The starting design was a 90-residue minibinder that lay against a lipoprotein from Actinomycetes, possibly a single domain of that protein, using its first helix, the following loop and its fourth helix. All structures and effects described here were model predictions, and none was tested by experiment.

Target sequence: MGVVSALVALVSGLTGCGSGARQCEELYATVIGAVDGVASVDAECSQQFGGGWERVDVHLATNDADGARTIGEEVLKAVAAEPDMEPLWATPRAYYLEDGTEATIGLRDLGFNGVPTVREVREHYGIEP

Starting binder: MIMELFKELRYSLQKILVNRGFENEKDYKKAKKFLSLIFGEEEGKIYFDIVKEKIEEFEKKGEKDDYEKGKEFLDKVMEEIYLLYYLKYV

Modelled complex:
């Protein structure tokens, strides 16, 4: 089931001129949505002068703050491991607990100085996609 | 290529806008570097100082979590930078 869906999305992305924003949104949703503990993903991508804008918010299936930190790190690793993620794309800016309050995933405690780009996460963990 | 420089500039500024409670010194240095590569050291520094002031004013409005307003702000800044490039070099 997942393989068929991925093939359809890949074919659509390969054949669509100017479909990069949709492909970007679907990629974030697919990759992040596959992480255990993620309930849903809100991804919006756009193409603008000299680049784009990636807005990614993650809704978690837990109200456990420590659990949220673990899931958040796994989300970062999953995004960094996906070879189709562009190096300069943003990783998620916000994570929300099941009750809708914003979770703290501890980016500073993980060693990041801000919301990292995909490239920064790859360098941080030594991930070679 | 010039579009690579605009891409690096844009994403440096985007990171500054999405960060909350972090030092942005490194990303500001990147933005200044790319503006200098686009416009030369002298004009690049001038445009960097203007862009930094605009970002600081945007952040004082307290709308940092409003991604639509952040996107609109960055788009406008990048459009102005491109217009300056177009008028000077094209």
């Amino acid at each position: 089931m997942g393989v068929v869906s991925a093939l359809v999305a890949l074919v659509s992305g390969l054949t669509g001129c100017g479909s990069g924003a949709r492909q970007c949104e679907e990629l974030y949703a697919t990759v992040i949505g596959a992480v255990d503990g993620v309930a849903s993903v809100d991804a919006e991508c756009s193409q603008q002068f000299g680049g784009g804008w990636e807005r990614v918010d993650v809704h978690l299936a837990t109200n456990d703050a420590d659990g949220a930190r673990t899931i958040g790190e796994e989300v970062l690793k999953a995004v960094a491991a996906e070879p189709d993620m562009e190096p300069l794309w943003a990783t998620p800016r916000a994570y929300y607990l099941e009750d809708g309050t914003e979770a703290t995933i501890g980016l500073r405690d993980l060693g990041f100085n801000g919301v990292p780009t995909v490239r920064e996460v790859r360098e941080h963990y030594g991930i070679e996609p | 290529m010039i579009m690579e420089l605009f891409k690096e500039l844009r994403y440096s500024l985007q990171k500054i806008l999405v960060n909350r409670g972090f030092e942005n010194e490194k990303d500001y240095k990147k933005a200044k570097k790319f503006l200098s590569l686009i416009f030369g050291e002298e004009e690049g520094k001038i445009y960097f100082d203007i862009v930094k002031e605009k970002i600081e004013e945007f952040e004082k409005k307290g709308e940092k979590d409003d991604y639509e307003k952040g996107k609109e702000f960055l788009d406008k800044v990048m459009e102005e930078i491109y217009l300056l490039y177009y008028l000077k070099y094209v």

Helix 1 of the binder ran along the target's glycine-rich Q48–G52 loop and the adjoining strand, forming salt bridges to target R119 and E120. The binder's loop met target R108 and N113–V115, while helix 4 covered target W53.

## Mutant 1: M3→L/Y67→D

Binder M3, in helix 1, only grazed target G50, while Y67, in helix 4, rested on target W53 and R55. Judged against the starting design, the mutant's predicted hold was firmer, and it became the incumbent. L3 met target F49. D67 kept both old neighbours, hydrogen-bonded to target W53 and formed a salt bridge with target R93, although it lay near the target's acidic E44. An acid plausibly suited this arginine-bearing patch, but either edit could have supplied the gain.

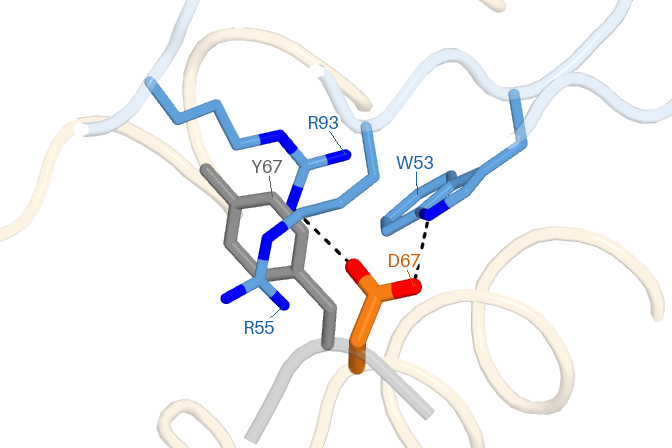
Y67→D beside target W53, R55 and R93, with the old side chain gray, the new one orange and target residues blue. In every panel, a dashed line is a polar contact in that particular model; the text follows the consensus of the predictions, so the two can differ.

## Mutant 2: F22→L/E23→Q

In the binder's loop, F22 lay against target R108, N113 and G114, and the E23 backbone hydrogen-bonded to target N113. Once these edits were in the sequence, predicted affinity was lower. L22 merely brushed target G114, and Q23 target N113, suggesting a loop less closely seated.

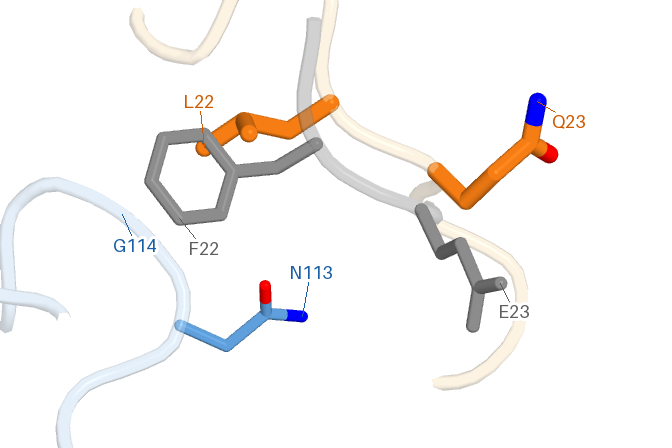
F22→L/E23→Q near target N113 and G114, with the old binder laid onto the new pose.

## Mutant 3: Y11→A/Q14→W

In helix 1, Y11 touched target G51, G52, E54, L88 and W89, hydrogen-bonding to E54 and the G52 backbone. Binder Q14 touched target W53. The prediction marked this mutant as probably a better binder, and it became the incumbent. A11 retained only target L88, whereas W14 lay against target W53 and E54 and bonded to the latter's backbone. Tryptophan offers both a broad face and a hydrogen-bond donor, and alanine may have made room for it, though neither edit was tried alone.

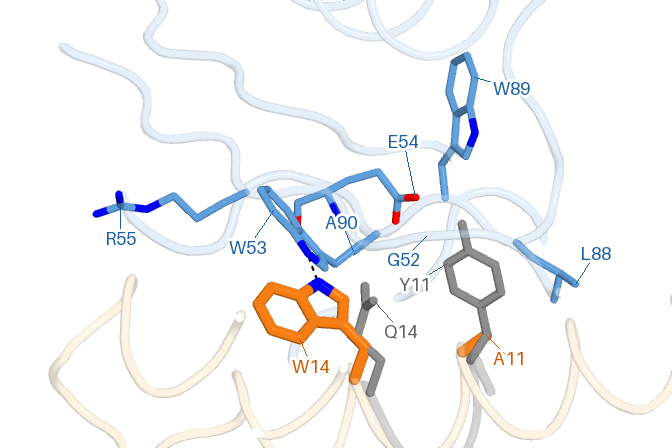
Y11→A/Q14→W among target G52–R55 and L88–A90.

## Mutant 4: E8→N/N19→H

E8, in helix 1, touched target L88 and paired with target R119. Loop residue N19 touched target G114 and bonded to the target's V115 backbone. The mutant was predicted to lose much of its affinity. It could not be placed reliably, so loss of the salt bridge or crowding by histidine remained conjecture.

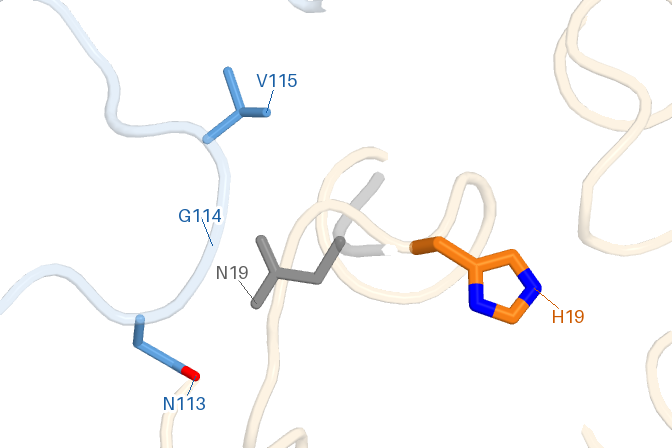
N19→H beside target N113, G114 and V115.

## Mutant 5: F6→S/R10→V

In helix 1, F6 rested on target F49, while R10 lay across target G51 and G52 and hydrogen-bonded to target Q48 and the G50 backbone. Beside the incumbent's, the mutant's modelled grip was far looser. S6 made no lasting contact, and V10 touched only target F49. Lost aromatic packing and lost hydrogen bonds could each have contributed.

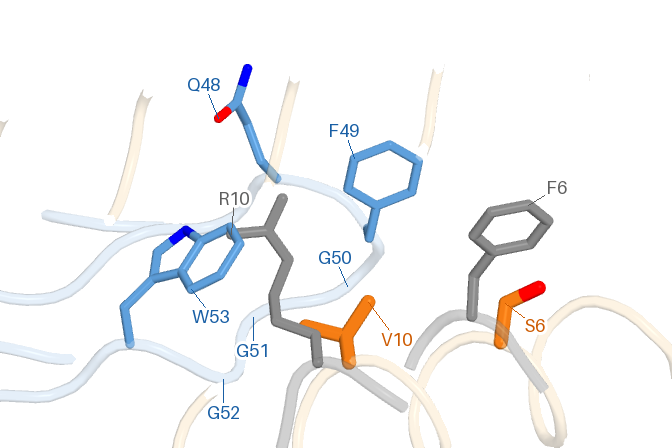
F6→S/R10→V along target Q48–W53.

## Mutant 6: N19→Y/K71→R

Binder N19 contacted target G114 and V115, and K71, in helix 4, lay on target W53 and paired with target E44. With both edits present, computed affinity fell. Y19 reached target E54, A90, R93 and V115, but R71 lacked the salt bridge, and binder W14 lost its bond to the target backbone. These losses may have outweighed the tyrosine's wider reach.

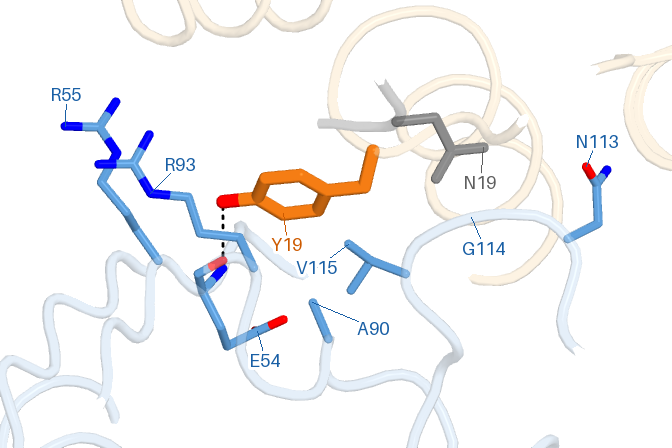
N19→Y among target E54, A90, R93 and V115.

## Mutant 7: R10→I/F22→M

Binder R10 bonded to the target's glycine-rich loop, and F22 lay against target R108, N113 and G114. This pair was modelled as probably a far worse binder. I10 touched target G52 and W53, M22 kept only target G114, and binder G21 lost its bond to target R108. One likely cost was that isoleucine's side chain cannot hydrogen-bond to the backbone that glycines leave accessible.

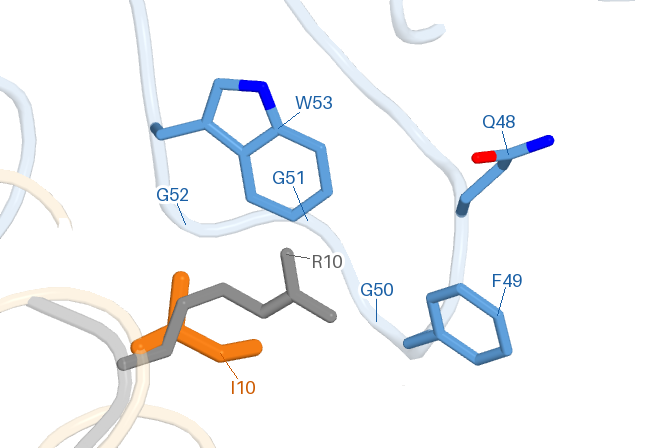
R10→I beside target Q48–W53.

## Mutant 8: W14→V/D75→L

Binder W14 covered target W53 and E54, and D75, in helix 4, hydrogen-bonded to target Q48. The mutant lost a great deal of predicted affinity. V14 scarcely reached target G52, and L75 touched target Q48 without bonding. Valine was probably too short to span the gap to the strand, though the missing hydrogen bond could also have mattered.

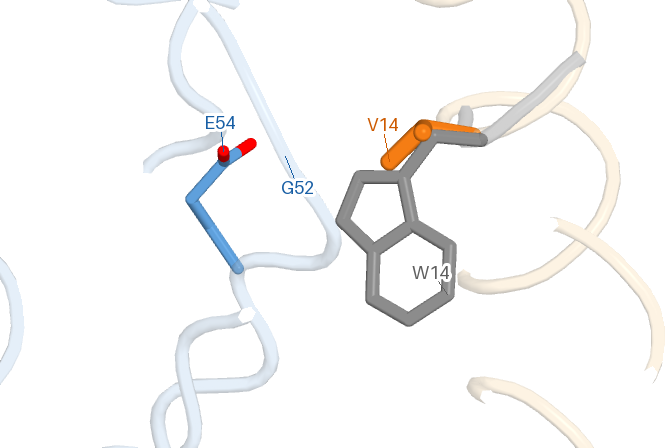
W14→V near target G52 and E54, with the old binder laid onto the new pose.

## Mutant 9: E8→D/D67→H

Binder E8 formed a salt bridge with target R119, as D67 did with target R55 and R93. Relative to the incumbent, the predicted hold was far weaker. No dependable binding arrangement emerged. Shortening one acid and removing the other may have disturbed charge pairing on both helices.

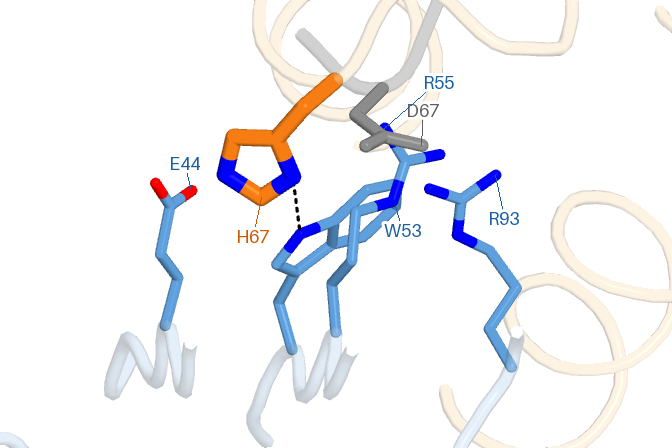
D67→H among target E44, W53, R55 and R93.

## Mutant 10: F22→V/E68→K

Binder F22 leaned on target R108, N113 and G114, while E68, in helix 4, sat near the like-charged target E44. Once both were replaced, expected affinity was much lower. Lysine might in principle have relieved a repulsion, but the complex was too uncertain for contacts to explain the result.

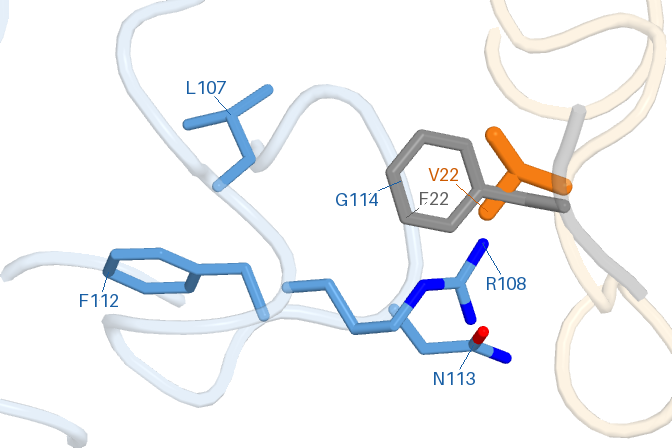
F22→V near target R108, N113 and G114, with the mutant laid onto the earlier design's pose.

## Mutant 11: F22→R/E68→S

The same binder positions changed again, F22 beside target R108 and E68 beside target E44. The computed verdict was a probably much poorer binder. Its placement was unresolved, so repulsion between the new arginine and target R108 was only a possibility.

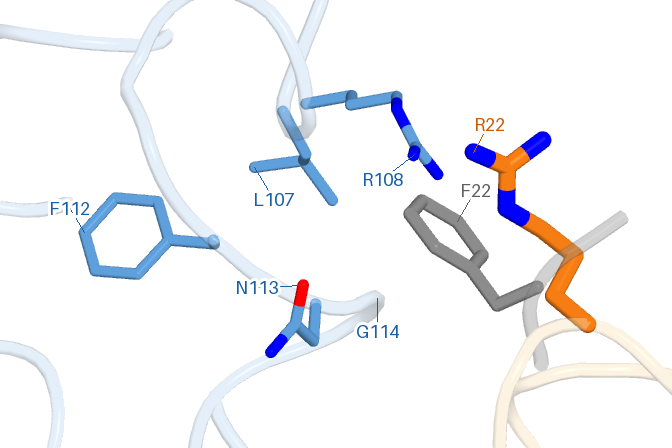
F22→R near target L107, R108 and F112–G114.

## Mutant 12: R10→Q/F22→W

Binder R10 bonded to target Q48 and G50, and F22 touched target R108, N113 and G114. The mutant lost affinity in the model. W22 kept those contacts and added target L107, but Q10 touched only target G52. The larger ring apparently did not make up for arginine's lost hydrogen bonds.

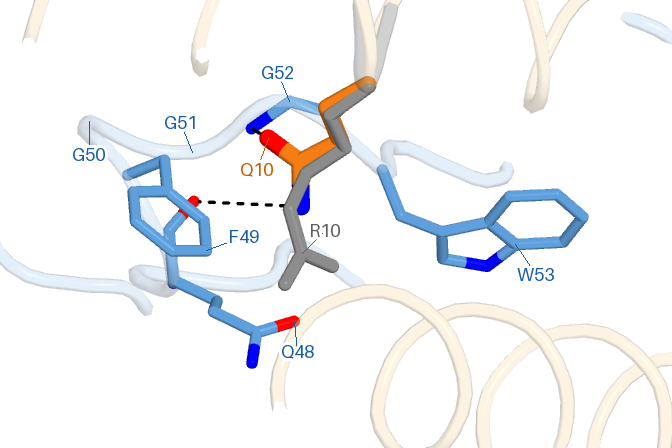
R10→Q alongside target Q48–W53.

## Mutant 13: G21→E/D67→E

The backbone of G21, in the binder's loop, bonded to target R108, and D67 paired with target R55 and R93. Against the incumbent, the computed hold was far looser. No trustworthy structure resulted. Glycine may have allowed a turn that glutamate resists, or the longer acid at position 67 may have fitted poorly.

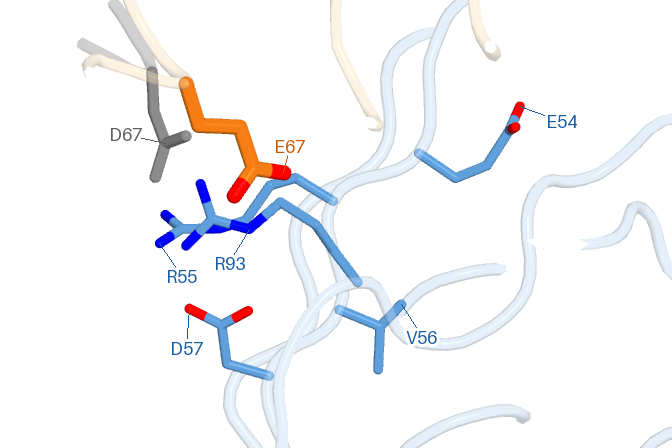
D67→E near target R55, D57 and R93, with the mutant laid onto the earlier design's pose.

## Mutant 14: N19→I/R20→E

Binder N19 bonded to the target's V115 backbone. Its neighbour R20 bonded to the target's R93 backbone and paired with target E102. With these edits in place, predicted affinity dropped sharply. The binder shifted, I19 only skimmed target N113 and G114, and E20 found no stable partner. Reversing the charge opposite target E102 was a plausible contributor, as was losing the loop's hydrogen bonds.

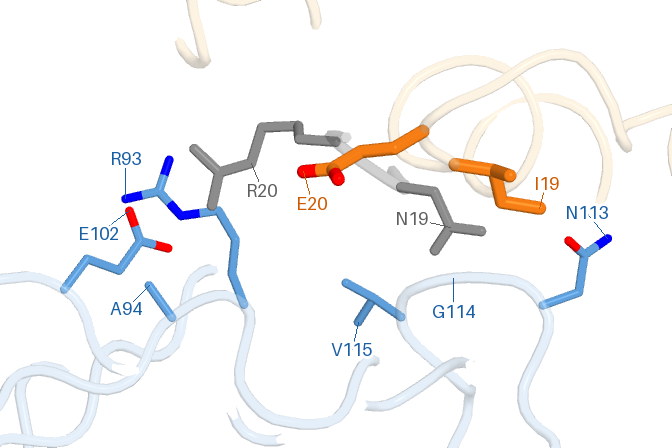
N19→I/R20→E among target R93, E102 and N113–V115.

## Mutant 15: R10→E/K71→W

Binder R10 bonded to target Q48 and G50, while K71 touched target W53 and paired with target E44. The prediction pointed to a far worse binder. E10 bonded to the target's G52 backbone instead, and W71 lay on target W53 and R55 without a salt bridge. Binder W14 lost its contacts with target W53 and E54, suggesting that the disruption spread beyond the edited positions.

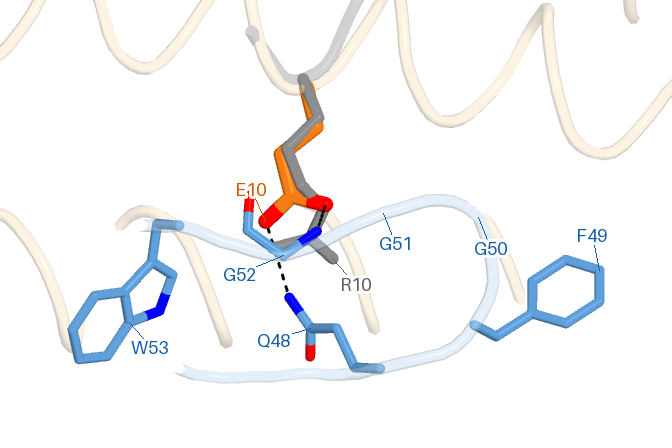
R10→E next to target Q48–W53.

## Mutant 16: K71→A/D75→N

In helix 4, K71 paired with target E44 and D75 bonded to target Q48. The mutant was computed to lose affinity heavily. A71 still touched target W53 and N75 kept the hydrogen bond, leaving the missing salt bridge as the likeliest cause, although it was not isolated.

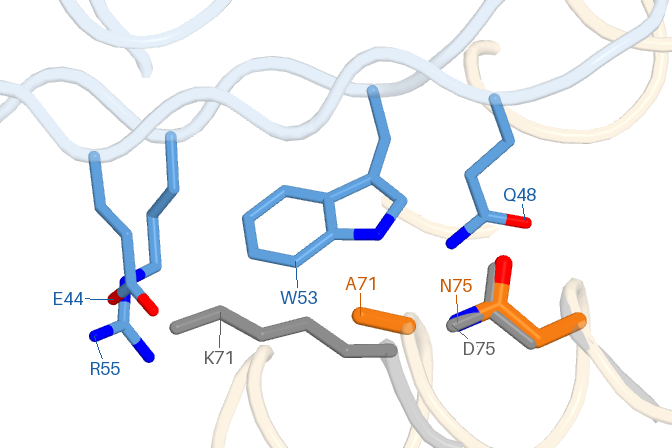
K71→A/D75→N with target E44, Q48, W53 and R55.

## Mutant 17: W14→R/F22→E

Binder W14 lay on target W53 and E54, and F22 on target R108, N113 and G114. The predicted hold was about as firm as that of the incumbent, which was retained. R14 touched target W53 and A90, paired with target E54 and bonded to the target's L88 backbone, while E22 had no persistent contact. Either arginine's new interactions offset the loss in the loop, or the ring at position 22 mattered less than its contacts implied.

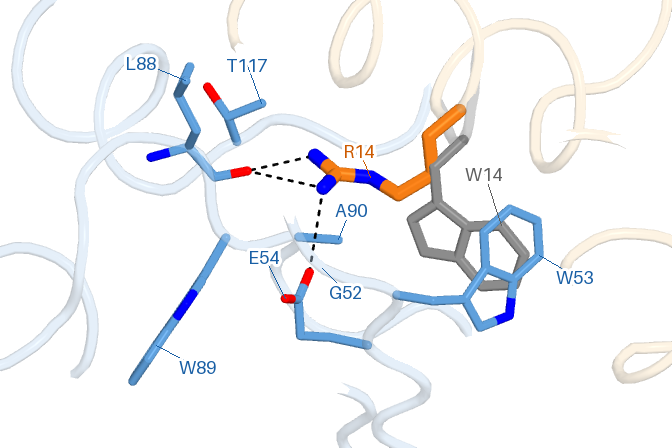
W14→R among target W53, E54, L88 and A90.

## Mutant 18: K7→R/L74→R

K7, in helix 1, touched target G50, and L74, in helix 4, rested on target W53. Once both were arginine, expected affinity was far lower. R7 added a backbone bond to target G50, but R74 hardly reached target W53, and binder W14 lost contact with target E54. Replacing a hydrophobic neighbour of the target's tryptophan with a charged one was the more likely cost.

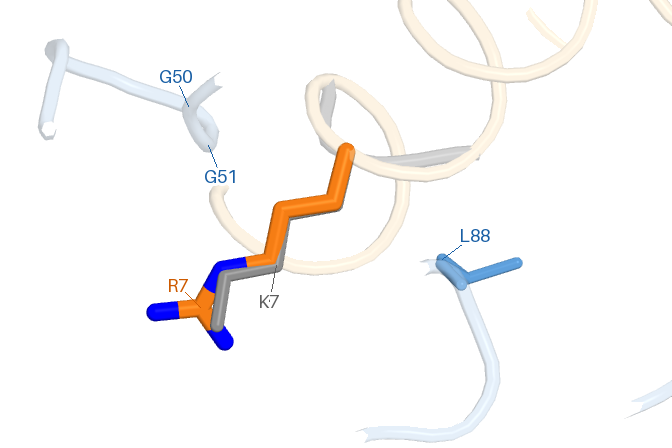
K7→R near target G50, G51 and L88, with the old binder laid onto the new pose.

## What the predictions favored

The best design was mutant 3, which carried M3→L/Y11→A/Q14→W/Y67→D. It was predicted to bind far better than the start, through a confidently modelled interface.

Final binder: MILELFKELRASLWKILVNRGFENEKDYKKAKKFLSLIFGEEEGKIYFDIVKEKIEEFEKKGEKDDDEKGKEFLDKVMEEIYLLYYLKYV

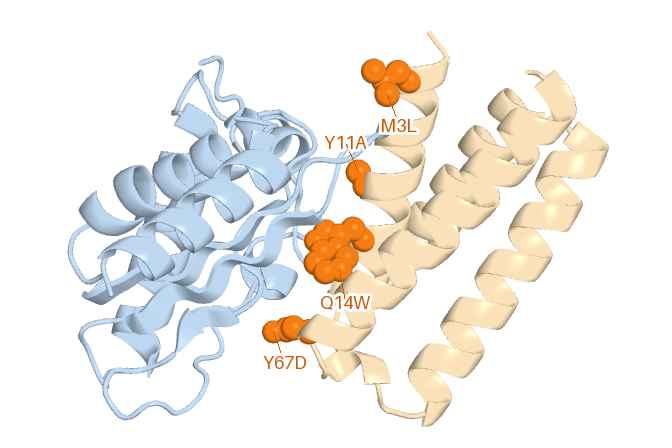
The whole final complex, with the target pale blue, the binder pale orange and side chains that differ from the start as orange spheres.

Because edits came in pairs, preferences at single positions remained inferences. In helix 1, the predictions favored hydrophobic L3 and F6 against target F49, glutamate at position 8 opposite target R119, and arginine at 10 along the glycine-rich loop. They also favored a small residue at 11 together with a long one at 14, either tryptophan or possibly arginine, to reach target W53 and E54.

In the binder's loop, they favored keeping N19, R20 and G21, which bonded to target V115, R93 and R108 respectively, with R20 also pairing with target E102. F22 was retained, although one mutant replaced it without net cost. In helix 4, they favored aspartate at 67 facing target R55 and R93, lysine at 71 facing target E44, leucine at 74 on target W53, and a hydrogen-bonding residue at 75 for target Q48.

The changes to avoid were those that gave up salt bridges or backbone hydrogen bonds, even in exchange for more packing. Every mutant that replaced binder E8, R10, N19, D67, E68 or K71 was predicted to bind worse, including those that preserved a charge or removed an apparent repulsion.